# Editing a nanobody against a nuclear transport factor 2 family protein

A lone tryptophan sits on a beta strand of our target, a nuclear transport factor 2 family protein from Gammaproteobacteria. Around it, helices and strands form a site that mixes aromatic, aliphatic and polar side chains. All structures and binding effects here are predictions from scoring modelled interfaces, with nothing measured.

The target sequence: MDESHCRHLIEHYLQAYNRFDIDAMLAVLAHNVRFENHSGGQLTMVTEGIDAFGELARQSAPLFREREQRLLELIFKDGVVLASIGWRGVFAQDIPDGPGAGTELALQGHSEFAFEDGRIVRIVDRS

The starting nanobody: EVQLLESGGGEVQPGGSLRLSCAASGFTFSYYSMSWYRQAPGKQREWVSTIYISGSTYYAESVKGRFTISRDNAKNTLYLQMSSLRAEDTAVYYCAKPLVGPFGPSGSDYFFWGQGTLVTVKP

Numbering runs sequentially along each chain, without an antibody scheme. Each round edits the baseline, the best nanobody so far, and edits carry forward only if the variant scores above it.

1. What does Y31D/F103L do to the starting nanobody? The variant is predicted to bind more weakly. It trades a CDR1 aromatic for an acid and a CDR3 aromatic for a smaller hydrophobe. Neither design has a reliable pose, so contacts cannot explain the drop.

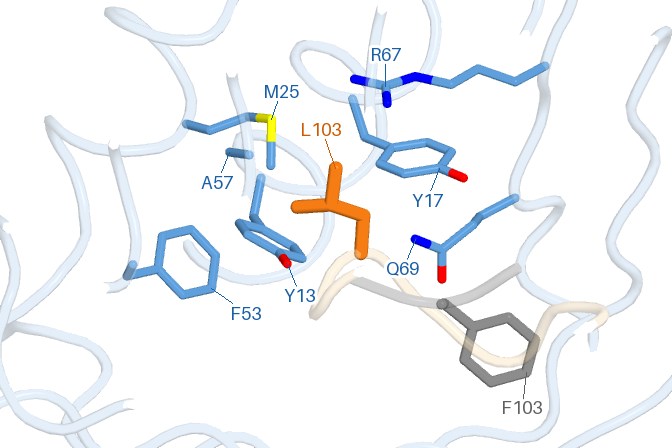
F103L among target Y13, Y17, F53 and Q69, with the old side chain gray, the new one orange and target residues blue. These views use one predicted model apiece and draw its polar contacts as dashes; the text goes by what most predictions agree on, which may be fewer bonds.

2. How does I53M/F103Y fare? It scores below the baseline. CDR2 gets a more flexible side chain and the CDR3 ring gains a hydroxyl, but the nanobody's placement remains too uncertain to say why that hurts.

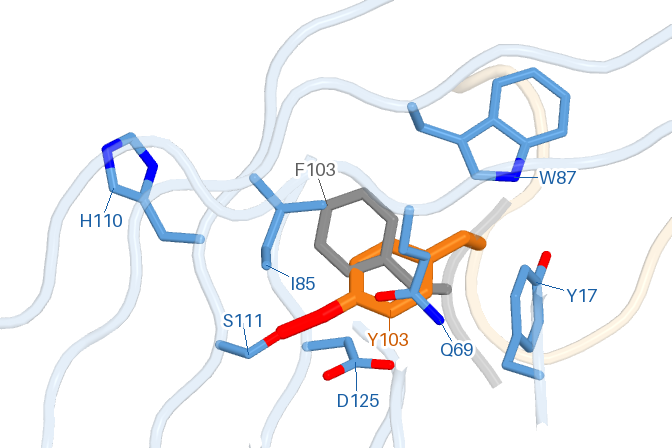
F103Y with target Y17, Q69, W87 and D125.

3. What about Y52H/Y110V? The result is about level, and the starting design stays. Tyrosines in CDR2 and CDR3 both become smaller residues, again with no trustworthy pose to interpret.

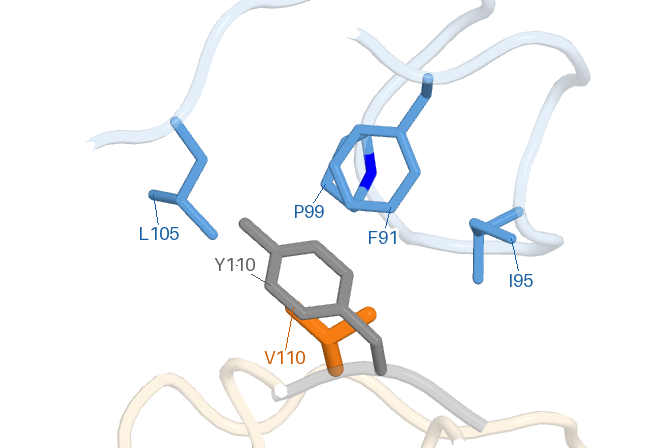
Y110V beside target F91, I95, P99 and L105.

4. What happens with F103R alone? This variant is predicted to bind more tightly and becomes the baseline. A definite pose now appears. The CDR3 arginine forms a salt bridge with target D125, hydrogen bonds to target S111, S127 and nearby backbone, and lies against target Y17, Q69 and W87. Those polar side-chain bonds, which phenylalanine cannot make, plausibly help locate the loop.

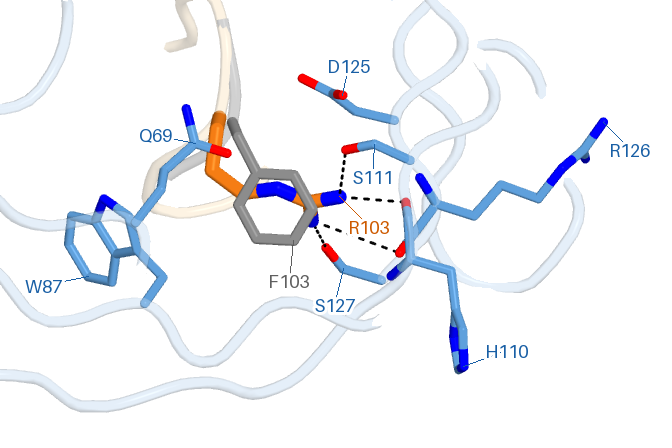
F103R with target Q69, W87, S111, D125 and S127.

5. Where does Y32N/G101D land? Far above the baseline, so both edits are kept. In CDR3, glycine only grazed the target, whereas aspartate hydrogen bonds to target Y17 and S60, rests against F64 and forms a salt bridge with R67. Binder V100 also gains packing on target F35 and N37, and binder P102 a backbone hydrogen bond to target Q69. In CDR1, asparagine gives up most of tyrosine's contact with target M45. The aspartate looks the likelier contributor, though this pair cannot establish that.

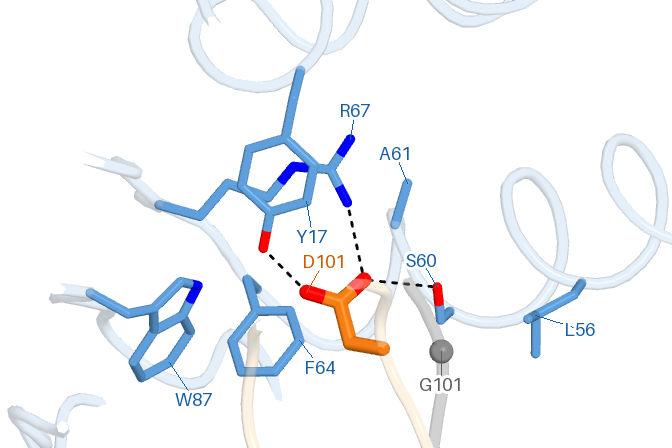
G101D among target Y17, S60, F64 and R67.

6. What is the effect of D101G/P105S? Predicted binding is much weaker. Glycine surrenders the polar links to target Y17, S60 and R67. Serine only brushes target F64 and W87, where proline nestled against both rings and L107. Either loss could matter, and both edits probably make CDR3 floppier.

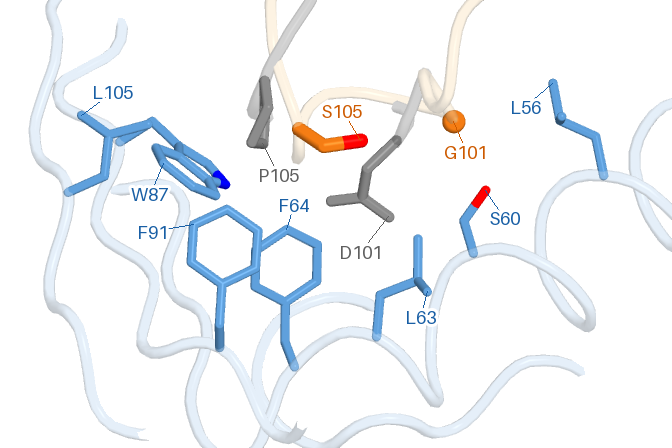
D101G/P105S with target S60, L63, F64 and W87.

7. How does the reversal R103F compare? It scores below the baseline, so arginine stays. Phenylalanine keeps the packing on target Q69 and the backbone hydrogen bond to target D125, but loses the bonds to target S127 and the backbone of H110 and R126. The ring seems to offer too little in exchange.

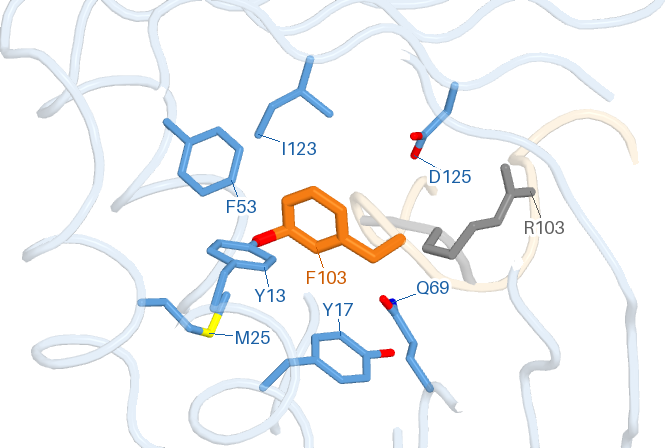
R103F among target Y13, Y17, Q69 and D125.

8. What comes of P98Y/D101Q? This CDR3 pair is predicted to bind far more weakly. Tyrosine makes fuller contact with target T44 than proline did, but binder Y52 and Y58 lose contacts with target T44 and Q42, respectively. Glutamine still touches target S60 and F64, yet makes none of aspartate's polar bonds. Its extra length and missing charge may be responsible, as may the disturbance around CDR2.

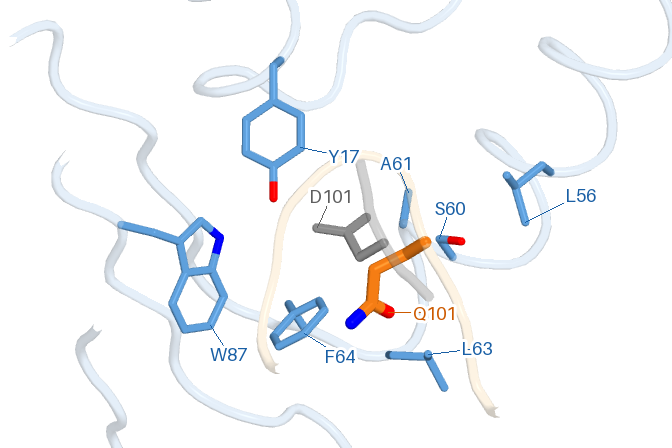
D101Q beside target Y17, S60, F64 and W87.

9. How does Y31W/I53V turn out? It falls far below the baseline. Tryptophan preserves CDR1's backbone pairing with target V46 while exchanging contact with target E48 for A52. In CDR2, the shorter valine still meets target L43 and T44 but no longer reaches M45. Binder S108 also loses its bond to target S39. These modest shifts only partly explain so large a drop.

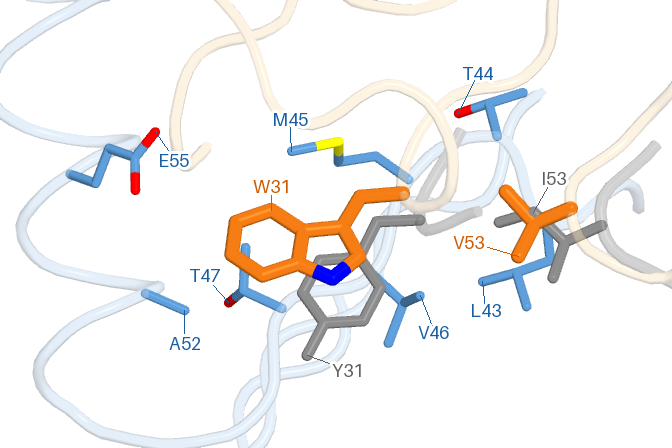
Y31W/I53V along target L43, T44, M45, V46 and T47.

10. What does G104E do in the middle of CDR3? The model has it binding much more weakly. Glycine sat lightly beside target Y17, W87 and L107, while glutamate presses against target F64 and W87. Binder P102 loses its bond to target Q69, and binder P105 its packing on target F64. A charge among aromatic rings is probably costly, and the added bulk seems to displace the loop.

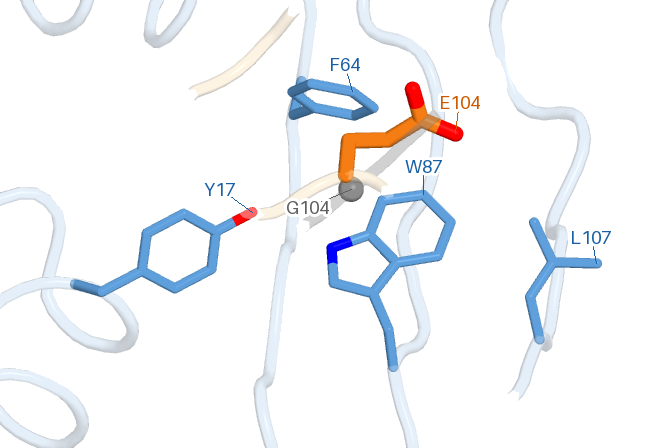
G104E with target Y17, F64, W87 and L107.

11. And the neighbouring edits P102L/R103I? They score far below the baseline, and the pose becomes unreliable. Proline had packed against target F35 and F53, while arginine supplied hydrogen bonds. Losing proline's rigidity or adding a beta-branched isoleucine could upset the loop, but there are no dependable new contacts to decide between them.

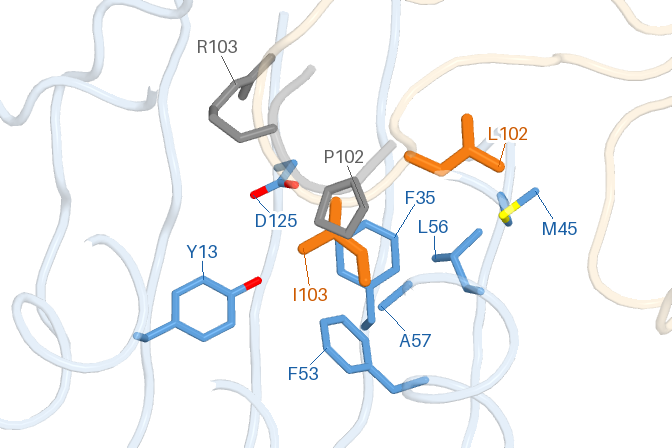
P102L/R103I laid onto the earlier design's pose, with target Y13, F35, F53 and D125.

12. What follows from G104T/S108T? Modelled binding is far weaker. The threonine at 104 makes only glancing contact with target N37 and D125. The one at 108 trades serine's hydrogen bond to target S39 for packing on target L105 and L107. Binder P102 again loses its bond to target Q69, suggesting a loop shift that the new packing cannot repay.

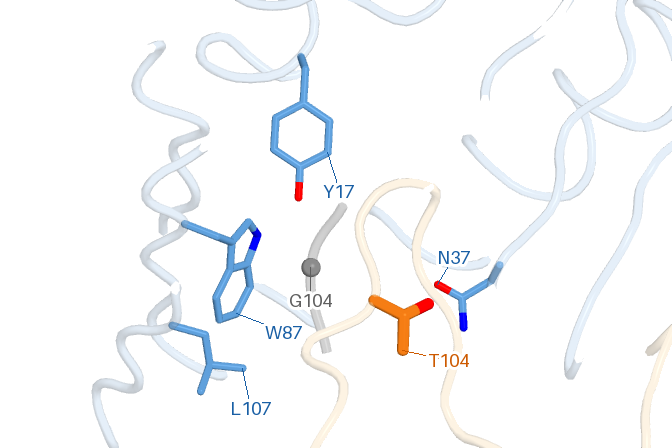
G104T among target Y17, N37, W87 and L107.

13. How does CDR1 respond to Y31S/N32Y? The variant scores below the baseline. Serine keeps the backbone pairing with target V46 and adds a hydrogen bond there, but loses tyrosine's packing across target V46, T47 and E48. Restoring tyrosine at 32 recovers fuller contact with target M45. The missing ring at 31 is a plausible cause, although the edits are not separated.

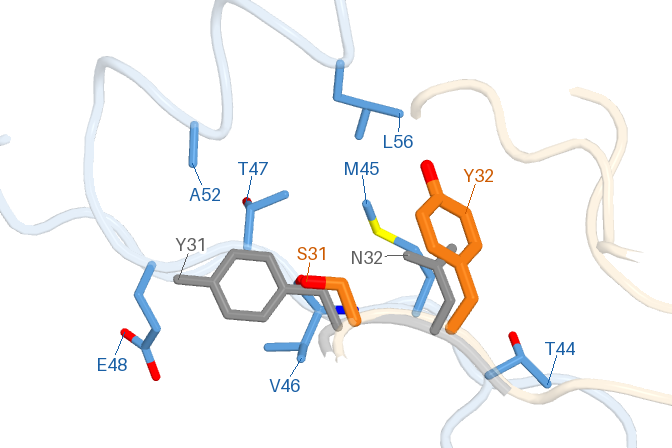
Y31S/N32Y beside target M45, V46, T47 and E48.

14. What does D101G do by itself? It is predicted to bind far more weakly. The hydrogen bonds to target Y17 and S60 and the salt bridge to R67 disappear. So do binder V100's packing on target F35 and binder P102's bond to target Q69. This single edit isolates the aspartate's value, which appears to include holding its neighbours in place.

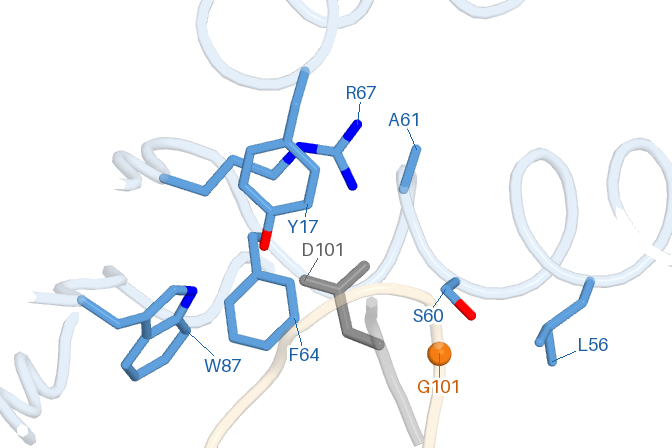
D101G with target Y17, S60, F64 and R67.

15. Where does G104L/S108H rank? It scores far below the baseline. Leucine leans on target W87, and histidine meets target L105 in place of serine's bond to target S39. Meanwhile, binder P102 and R103 lose their backbone bonds to target Q69 and D125, respectively. Charged, polar and hydrophobic replacements at 104 have all accompanied large drops, suggesting that the loop needs glycine's size or flexibility, though only G104E was tested alone.

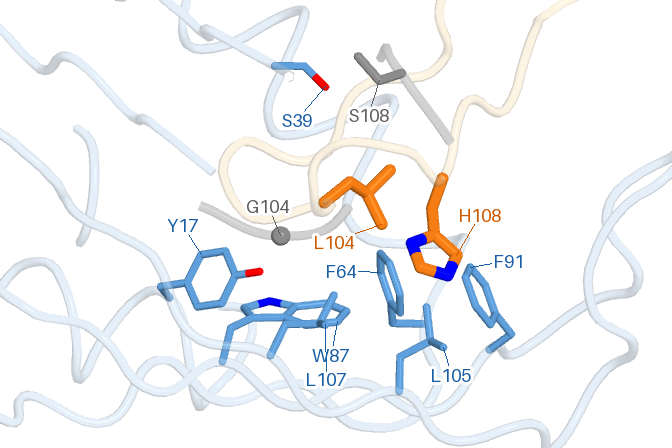
G104L/S108H among target S39, W87, L105 and L107.

16. What is the result of G26A/R103L? Predicted binding is tighter, and the pair enters the baseline. In CDR1, alanine makes a backbone hydrogen bond to target Q59, which glycine scarcely contacted. Leucine gives up arginine's side-chain bonds but packs against target Y13, Q69 and F113, with backbone bonds to Q69 and D125. Binder D101 loses its polar bonds to target S60 and R67, while binder V100 and S106 gain hydrogen bonds to target S60 and S127, respectively. Neither edit can take sole credit. Leucine also appeared in round 1's weaker variant, so its value may depend on a loop already seated by D101, or Y31D may have masked it.

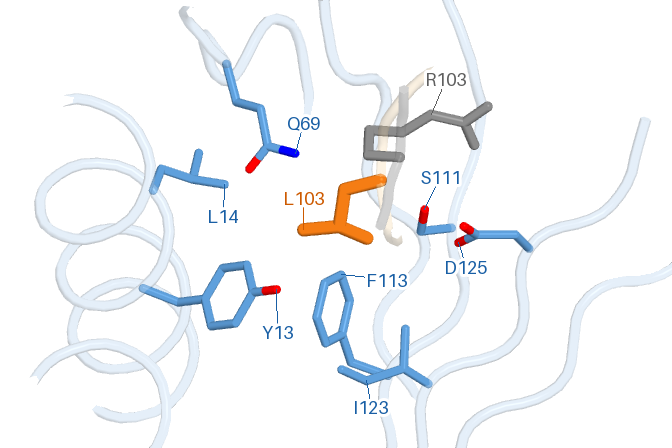
R103L with target Y13, L14, Q69, F113 and D125.

17. How does N32L/P105Y perform? It scores far below the baseline and has no dependable pose. Asparagine had rested on target M45, and proline on target F64, W87 and L107. Tyrosine may be too bulky for proline's place or may reshape CDR3, but the CDR1 edit could also contribute.

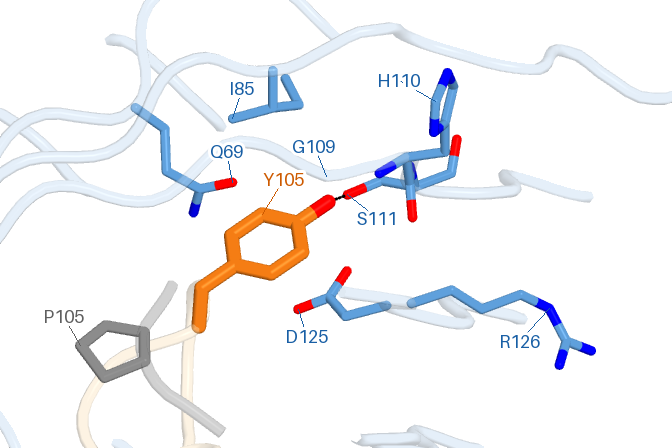
P105Y with target Q69, I85, S111 and D125.

18. What does Y31S/D101G bring? The variant is predicted to bind much more weakly, and it adopts a different pose. Serine's backbone pairs with target Q108, where tyrosine's paired with V46. Glycine only skims target F64 and W87, without aspartate's bond to Y17. Removing both side chains seems to leave too little to hold the earlier orientation.

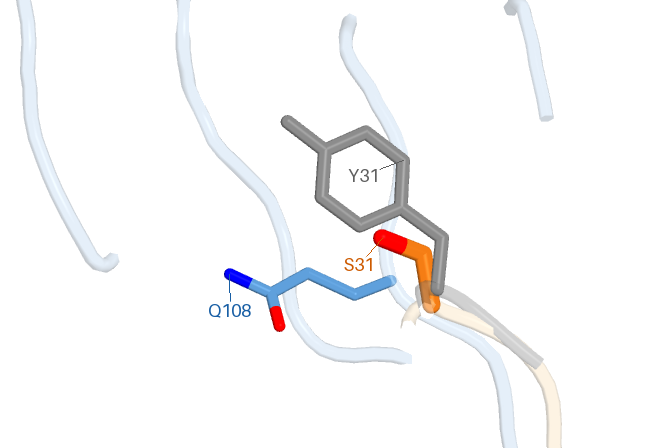
Y31S near target Q108, with the old binder laid onto the new pose.

The best design overall comes from round 16. It carries G26A/Y32N/G101D/F103L relative to the start and is predicted to bind far more tightly.

Its sequence: EVQLLESGGGEVQPGGSLRLSCAASAFTFSYNSMSWYRQAPGKQREWVSTIYISGSTYYAESVKGRFTISRDNAKNTLYLQMSSLRAEDTAVYYCAKPLVDPLGPSGSDYFFWGQGTLVTVKP

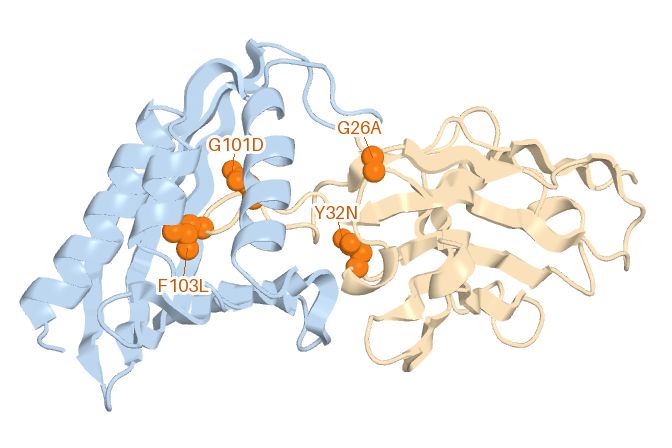
The whole final complex, with the target pale blue, the binder pale orange and side chains that differ from the start as orange spheres.

So what does this target want? The predictions favor a closely fitted CDR3, with the clearest evidence for aspartate at binder 101, hydrogen bonded to target Y17. Around it, compact hydrophobes meet aromatic surfaces: binder V100 and P102 against target F35, and binder P105 against target F64 and W87. Binder 104 does best as glycine. At 103, arginine outscores phenylalanine, while the top design pairs A26 with a leucine that reaches target Y13 and F113.

A second patch runs along the target strand from Q42 to E48. Here the favored design uses backbone pairing from binder Y31 and S33, backed by the tyrosine ring at 31 and isoleucine at 53. The predictions argue against removing the aspartate at 101 or adding a side chain at 104. With less certainty, because those edits came in pairs, they also discourage replacing the prolines at 102 and 105, swapping out Y31 or shortening I53.